Nanobody variants against formamidopyrimidine-DNA glycosylase

The surface covered by the nanobody joined a patch of strands, bearing aromatic side chains and accessible backbone, to a loop region rich in glutamate and proline. It belonged to formamidopyrimidine-DNA glycosylase from Bacteroidota, a DNA repair enzyme. All structures and binding outcomes described here were computed, not measured.

Target sequence: MPELPDLEVFQQNLSAALQNKKLQEIEVPVTKHLKVKVAVLKKALEGQKLEKIARHGKELFFYFGKNHVLAMHMMLHGKLYLLKKNEEQKFTIATLRFTGGISLALTDFQRAAHLTLDPPEKEAPDALSKEFNDKYLQEQLAKKKTTIKKYLTDQKNVLGIGNAYADEILYTAKISPFSVGKAIPPKMLKDLVTATRKVLKDAIKKINKTHPGITNGEVRDFMQVHVPKKEKSPGGYPIQHVDKGGRTYFTEEQELYS

Starting nanobody: EVQLVESGGGLVKPGGSLRLSCAASGFKVSFYNMAWFRQAPGKEREFVSAIADDGRTYYADSVKGRFTISRDNAKNSLYLQMNSLRAEDTAVYYCARINRYANGFGPKNAVYWGQGTLVTVSS

Predicted structure:
Amino acid sequence: MPELPDLEVFQQNLSAALQNKKLQEIEVPVTKHLKVKVAVLKKALEGQKLEKIARHGKELFFYFGKNHVLAMHMMLHGKLYLLKKNEEQKFTIATLRFTGGISLALTDFQRAAHLTLDPPEKEAPDALSKEFNDKYLQEQLAKKKTTIKKYLTDQKNVLGIGNAYADEILYTAKISPFSVGKAIPPKMLKDLVTATRKVLKDAIKKINKTHPGITNGEVRDFMQVHVPKKEKSPGGYPIQHVDKGGRTYFTEEQELYS
Amino acid sequence: EVQLVESGGGLVKPGGSLRLSCAASGFKVSFYNMAWFRQAPGKEREFVSAIADDGRTYYADSVKGRFTISRDNAKNSLYLQMNSLRAEDTAVYYCARINRYANGFGPKNAVYWGQGTLVTVSS
């Protein structure tokens, strides 16, 4: 599943290719998760200019004229392709055909990826938003006995962090993923927010540098600890892992708060 | 619980001024796009002004140069300074929090509304 840094890069590359183009046609052969009729999508979006693309959490938002927004969620296996004339993709959920001979395809062999017209607001803040700060974490974690990794990966608490980047963030902050949220000191919650912003922003830069034009998949070769078969952290400590509810990577460098 | 409470409405003569206030609770106004709407008798709610989370301000053409939106983050409040009032400004004015994913400031994009405050501009 793509996480925040992957999707941020996809947004930038899709914007460069598609922004200000007019949508000529939208086709949605897979309607399993569509909450409106395809005719409603066509009426709302066809003929409208794509004014901007944004990311919120793990979703992409396509802002069209006449005040419409189309959200896309990749789920586990959703992929976005920029297609030229006569190009096709297997397992197509939807195709957006733009002026200039370019199309965007959303594919998923599991048919779980989906579109939402004019989506409702989500309660949780984006991991890069100003709302996601140490005061927010103090208030949220005071009520919860959950581990900090479970907290960070739950999209009801904060948007955009998944299994891989949670480990990277906690390693950078030097906080054990098994720490109980309410036991983490205020100073360390400040460090956690700082680490969140640093890890996610640095990842966006690294993906842009090494994979220009990427619109799907996951780039993880720069990870410090969330790497299968990596023996040691940058600090030279053995990387440990636990396979309970997904694999968690950590080292003894990370302090346990309980 | 999110709450928005407007105040400051009243009767004013044409050319006069009013300042509307909106006290917010349950969230921080600085983290959201906030807006003023109005509804004249027998008409639909219409956009008046907005202030984005980054501080940029937006105005309906009918109020530009006469109305000023602002916020006070310490008091967690939104304001609308209304100058050079006209009879056509007569309406119930509503404070709203805008869906952060929304495109534009139409009434359909408001998630939470205040109760409204009546402004009457009359001789």
């Amino acid at each position: 599943m793509p996480e925040l840094p992957d999707l941020e890069v996809f947004q930038q590359n899709l914007s460069a290719a598609l922004q200000n183009k007019k949508l000529q046609e939208i086709e949605v052969p897979v309607t399993k998760h569509l909450k409106v009729k395809v005719a409603v999508l066509k009426k709302a979006l066809e003929g409208q200019k794509l004014e901007k693309i944004a990311r919120h959490g793990k979703e992409l938002f396509f802002y069209f004229g006449k005040n419409h927004v189309l959200a896309m969620h990749m789920m586990l296996h959703g992929k976005l392709y920029l297609l030229k004339k006569n190009e096709e993709q297997k397992f197509t959920i939807a195709t957006l055909r733009f002026t200039g001979g370019i199309s965007l395809a959303l594919t998923d062999f599991q048919r779980a990826a989906h579109l939402t017209l004019d989506p409702p607001e989500k309660e949780a803040p984006d991991a890069l938003s100003k709302e996601f700060n140490d005061k927010y974490l103090q208030e949220q974690l005071a009520k919860k006995k959950t581990t900090i990794k479970k907290y960070l990966t739950d999209q009801k608490n904060v948007l955009g962090i998944g299994n891989a980047y949670a480990d990277e963030i906690l390693y950078t902050a030097k906080i054990s993923p098994f720490s109980v949220g309410k036991a983490i000191p205020p100073k360390m919650l400040k460090d956690l927010v700082t680490a969140t912003r640093k890890v996610l922003k640095d990842a966006i830069k690294k993906i842009n540098k090494t994979h220009p034009g990427i619109t799907n998949g996951e780039v993880r070769d720069f990870m410090q600890v969330h790497v299968p078969k990596k023996e040691k952290s940058p600090g030279g400590y053995p990387i440990q892992h636990v396979d309970k509810g997904g694999r968690t990577y950590f080292t003894e460098e990370q302090e346990l708060y309980s | 619980e999110v709450q928005l409470v407007e105040s400051g409405g009243g009767l004013v003569k044409p050319g006069g001024s009013l300042r509307l206030s909106c006290a917010a609770s349950g969230f921080k106004v600085s983290f959201y796009n906030m807006a003023w709407f109005r509804q004249a008798p027998g008409k639909e709610r219409e956009f008046v002004s907005a202030i984005a989370d980054d501080g940029r301000t937006y105005y309906a053409d009918s109020v530009k140069g006469r109305f000023t939106i602002s916020r006070d983050n310490a008091k967690n409040s939104l304001y609308l300074q209304m100058n050079s009032l006209r009879a056509e400004d007569t309406a119930v004015y509503y404070c709203a929090r805008i869906n952060r994913y929304a495109n534009g400031f139409g009434p359909k994009n408001a998630v939470y509304w205040g109760q409204g405050t009546l402004v009457t501009v009359s001789s």

Residues were numbered sequentially along each chain, without an antibody numbering scheme. In the starting model, the binder's CDR3 lay across the target's strand patch around Y63 and its loop around E121, while CDR1 met target K130 and E131. Each trial made replacements in the running best, which at first was the starting nanobody.

Trial 1 made G104A+V111D in CDR3, where G104 had grazed target N67 and V111 had grazed target E121. The pair was predicted to destabilize the complex greatly. No reliable binding pose emerged. Alanine may have restricted a turn that needed glycine, or aspartate may have repelled E121, but the effects were not separated.

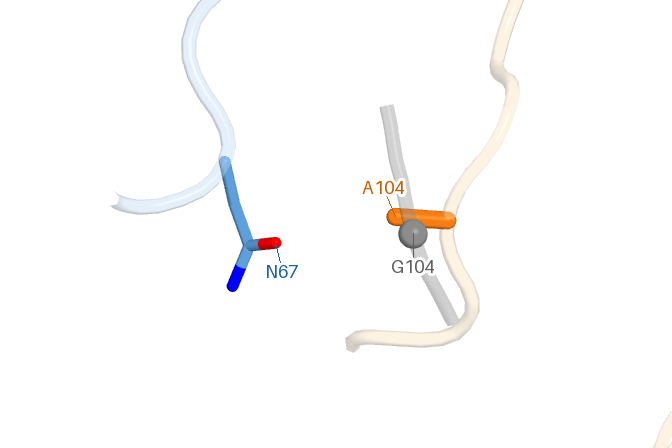
G104A near target N67, overlaid on the earlier pose, with the old side chain gray, the new one orange and target residues blue. Throughout, dashed lines are the polar contacts of just the one model drawn; the description keeps to bonds found in a majority of the models.

Trial 2, N99L, replaced a CDR3 asparagine that hydrogen-bonded to the backbone of target P119 and rested against E121. It scored far below the running best and could not be placed with confidence. Leucine is similar in size but has no hydrogen-bonding side chain, so the polar amide probably mattered.

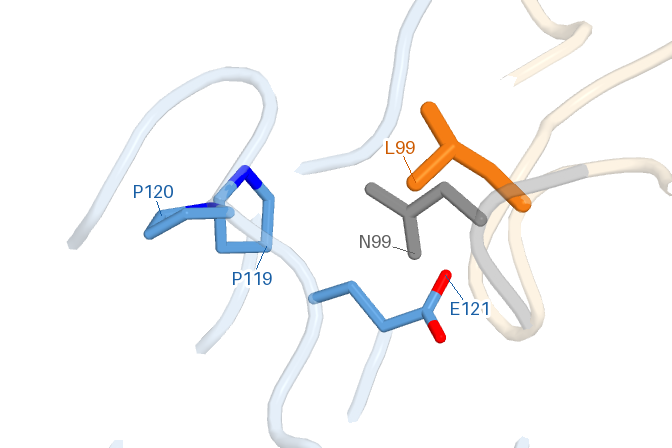
N99L beside target P119, P120 and E121.

In trial 3, Y101S shortened a CDR3 residue that nestled against target H56, F61, P120, E121 and K122 and bonded through its backbone to Y63. The result was a large predicted loss, with no dependable pose. Small, polar serine presumably left this partly aromatic surface uncovered.

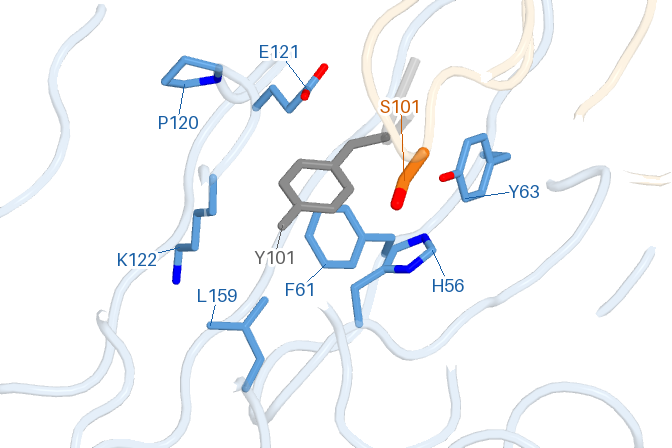
Y101S overlaid on the earlier pose, among target H56, F61, Y63, P120, E121 and K122.

Trial 4 combined Y32V+N99R. Y32 in CDR1 had hydrogen-bonded to target E131, and N99 to the backbone of target P119. The variant scored far below the running best, and its position on the target was uncertain. Given trial 2, losing N99 may have been enough, leaving the effect of valine unknown.

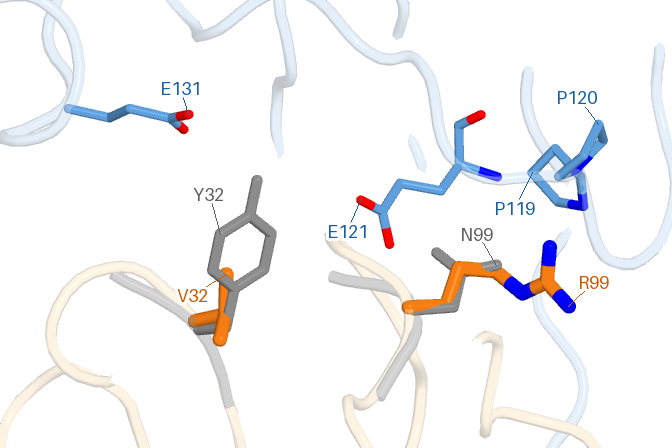
Y32V+N99R overlaid on the earlier pose, with target P119, P120, E121 and E131.

Trial 5 made V29I at a CDR1 position with no consistent target contact. It scored about level with the running best and was not kept. Isoleucine also stayed clear of the target, which probably explained why the extra carbon mattered so little.

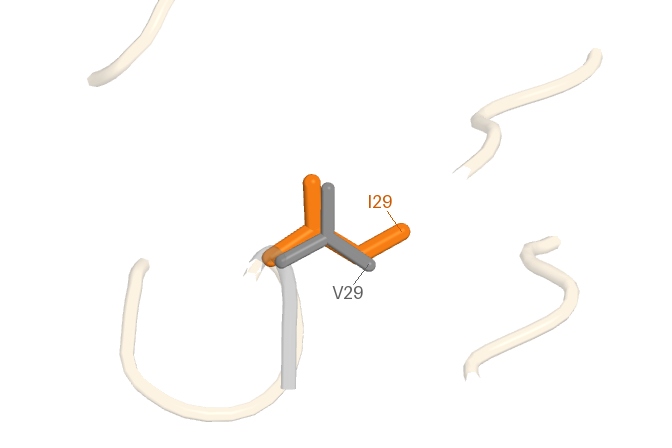
V29I, with no target residue near enough to be drawn.

Trial 6, A102I, enlarged a CDR3 alanine that only brushed target Y63. This was predicted to destabilize the complex severely, and no clear pose remained. Despite the light contact, there may have been little room for a branched side chain.

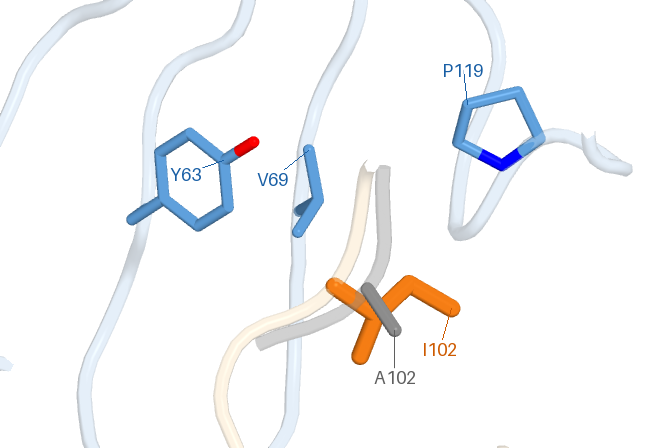
A102I with target Y63, V69 and P119.

Trial 7 made F31I+R97L. F31 in CDR1 had leaned on target K130 and E131, while R97 in CDR3 had formed a salt bridge with target E121. A large predicted loss followed, and the binder could not be positioned reliably. Removing the ring, the positive charge or both could have been responsible.

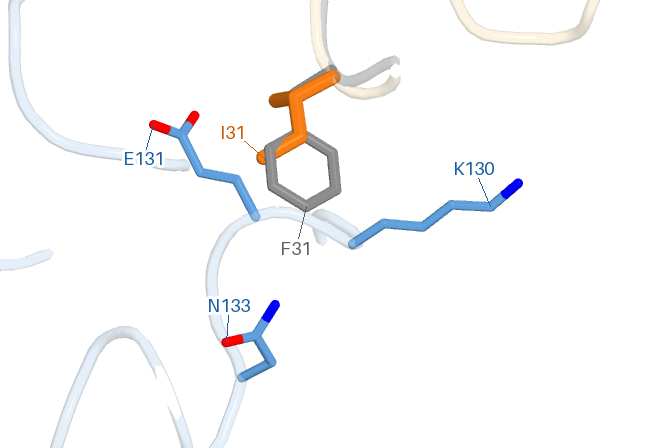
F31I overlaid on the earlier pose, near target K130, E131 and N133.

Trial 8 returned to the binder alanine beside target Y63 with A102P. It scored far below the running best and gave no trustworthy pose. Proline restricts the backbone and removes its amide hydrogen, so it may have distorted CDR3 between the contacting residues Y101 and N103.

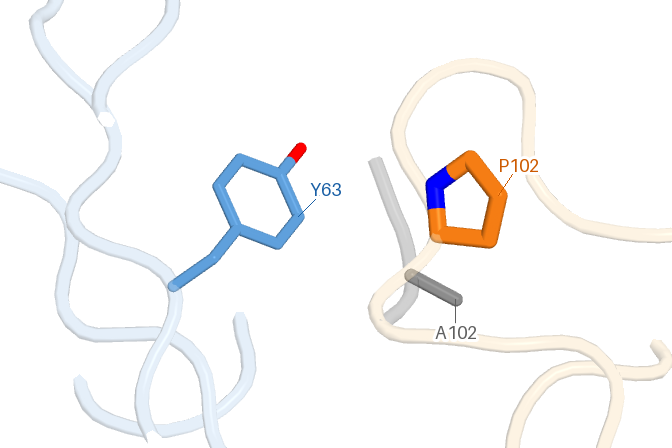
A102P overlaid on the earlier pose, beside target Y63.

Trial 9, F31D+A102I, changed both the ring lying against target K130 and E131 and the alanine next to target Y63. The predicted loss was large, and the pose was unresolved. Aspartate may have repelled E131, but A102I alone had already brought a large loss.

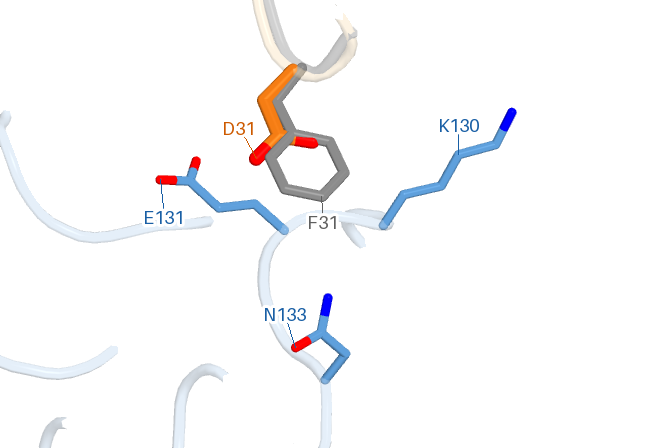
F31D overlaid on the earlier pose, with target K130, E131 and N133.

Trial 10 made Y32H+Y101V. Binder Y32 had bonded to target E131, and Y101 had reached from target H56 and F61 to P120, E121 and K122. The pair was predicted to stabilize the complex greatly and became the running best. H32 had no persistent contact, while V101 kept H56, F61 and the backbone bond to Y63, suggesting that a hydrophobic residue could serve where serine had not. Elsewhere, binder N103 and K108 gained hydrogen bonds to the backbones of target G65 and N67, respectively. Contacts at the replaced positions did not explain the gain.

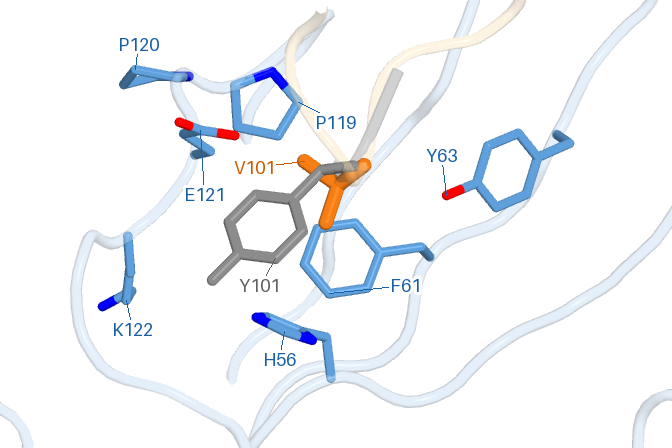
Y101V among target H56, F61, Y63 and the loop from P119 to K122.

Trial 11, V101Y, restored tyrosine where valine touched target H56 and F61 and bonded to Y63. It scored above the running best and was carried forward. The ring regained target P120, E121 and K122, probably filling the site more completely. This design differed from the start only by Y32H, which pointed to that replacement as the source of the previous gain.

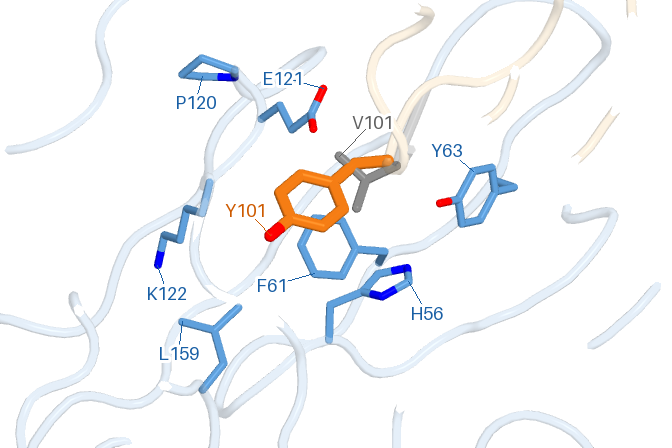
V101Y among target H56, F61, Y63, P120, E121 and K122.

Trial 12 applied F31T to the CDR1 ring resting on target K130 and E131. The outcome was a large predicted loss. Threonine touched only E131, and binder R100 lost its salt bridge to that glutamate. The ring may have both covered K130 and supported the neighboring charge pair.

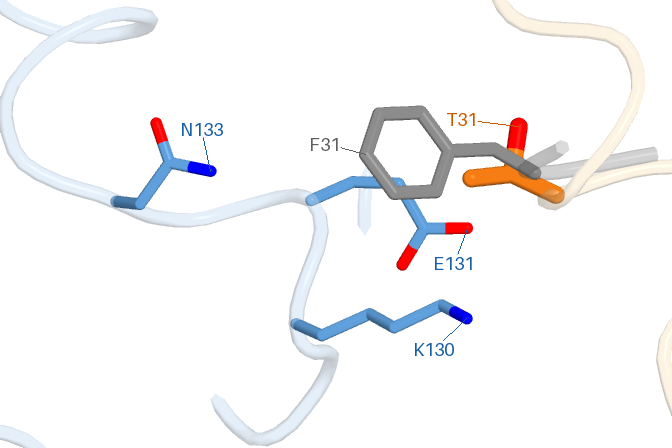
F31T beside target K130, E131 and N133.

Trial 13 made H32R+A52D. In the running best, H32 only skimmed target E121, and A52 in CDR2 had no lasting contact. The pair brought a predicted gain, and both replacements were kept. R32 formed salt bridges with target E121, E123 and E131 and a hydrogen bond to the E123 backbone. Binder R100 added bonds to the backbones of target K122, E123 and A124, while D52 made no steady contact. A long, positive side chain among glutamates was the likelier explanation, although neither replacement was tested alone.

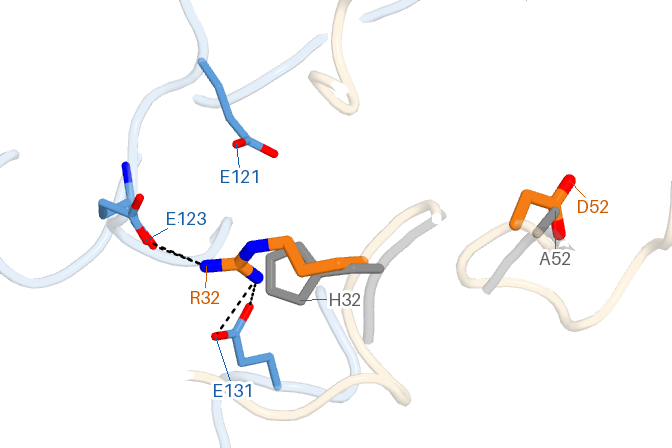
H32R+A52D, with target E121, E123 and E131.

Trial 14, F31E, put a carboxylate in place of the ring against target K130 and E131. It scored far below the running best. Binder E31 still touched target E131, bringing like charges together, while the K130 contact and the bond from binder R32 to the target E123 backbone disappeared. Repulsion probably contributed, but the loss with neutral threonine suggested that the ring itself mattered.

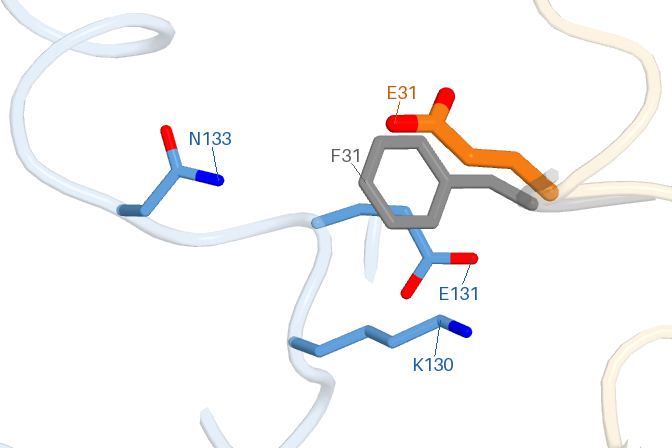
F31E beside target K130, E131 and N133.

The best design overall came from trial 13 and carried Y32R+A52D relative to the start. It scored far above the starting nanobody, and its interface was predicted with confidence.

Final sequence: EVQLVESGGGLVKPGGSLRLSCAASGFKVSFRNMAWFRQAPGKEREFVSAIDDDGRTYYADSVKGRFTISRDNAKNSLYLQMNSLRAEDTAVYYCARINRYANGFGPKNAVYWGQGTLVTVSS

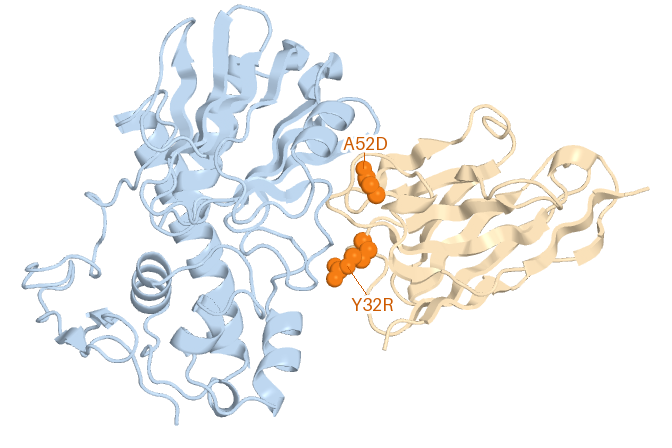
The whole final complex, with the target pale blue, the binder pale orange and the side chains of Y32R+A52D as orange spheres.

Overall, the predictions favored a binder that met target E121, E123 and E131 with positive side chains, supplied by R32, R97 and R100. They favored an aromatic ring at binder position 31 and hydrophobic bulk at 101, where tyrosine scored above valine. The polar N99 and N103, together with K108, bonded to target backbone, although the latter two were never varied. Alanine suited position 102, while position 29 tolerated a conservative change and D52 had no demonstrated role. The replacements to avoid were threonine or an acidic residue at 31, leucine at 99, serine at 101, isoleucine or proline at 102, and the combination G104A+V111D.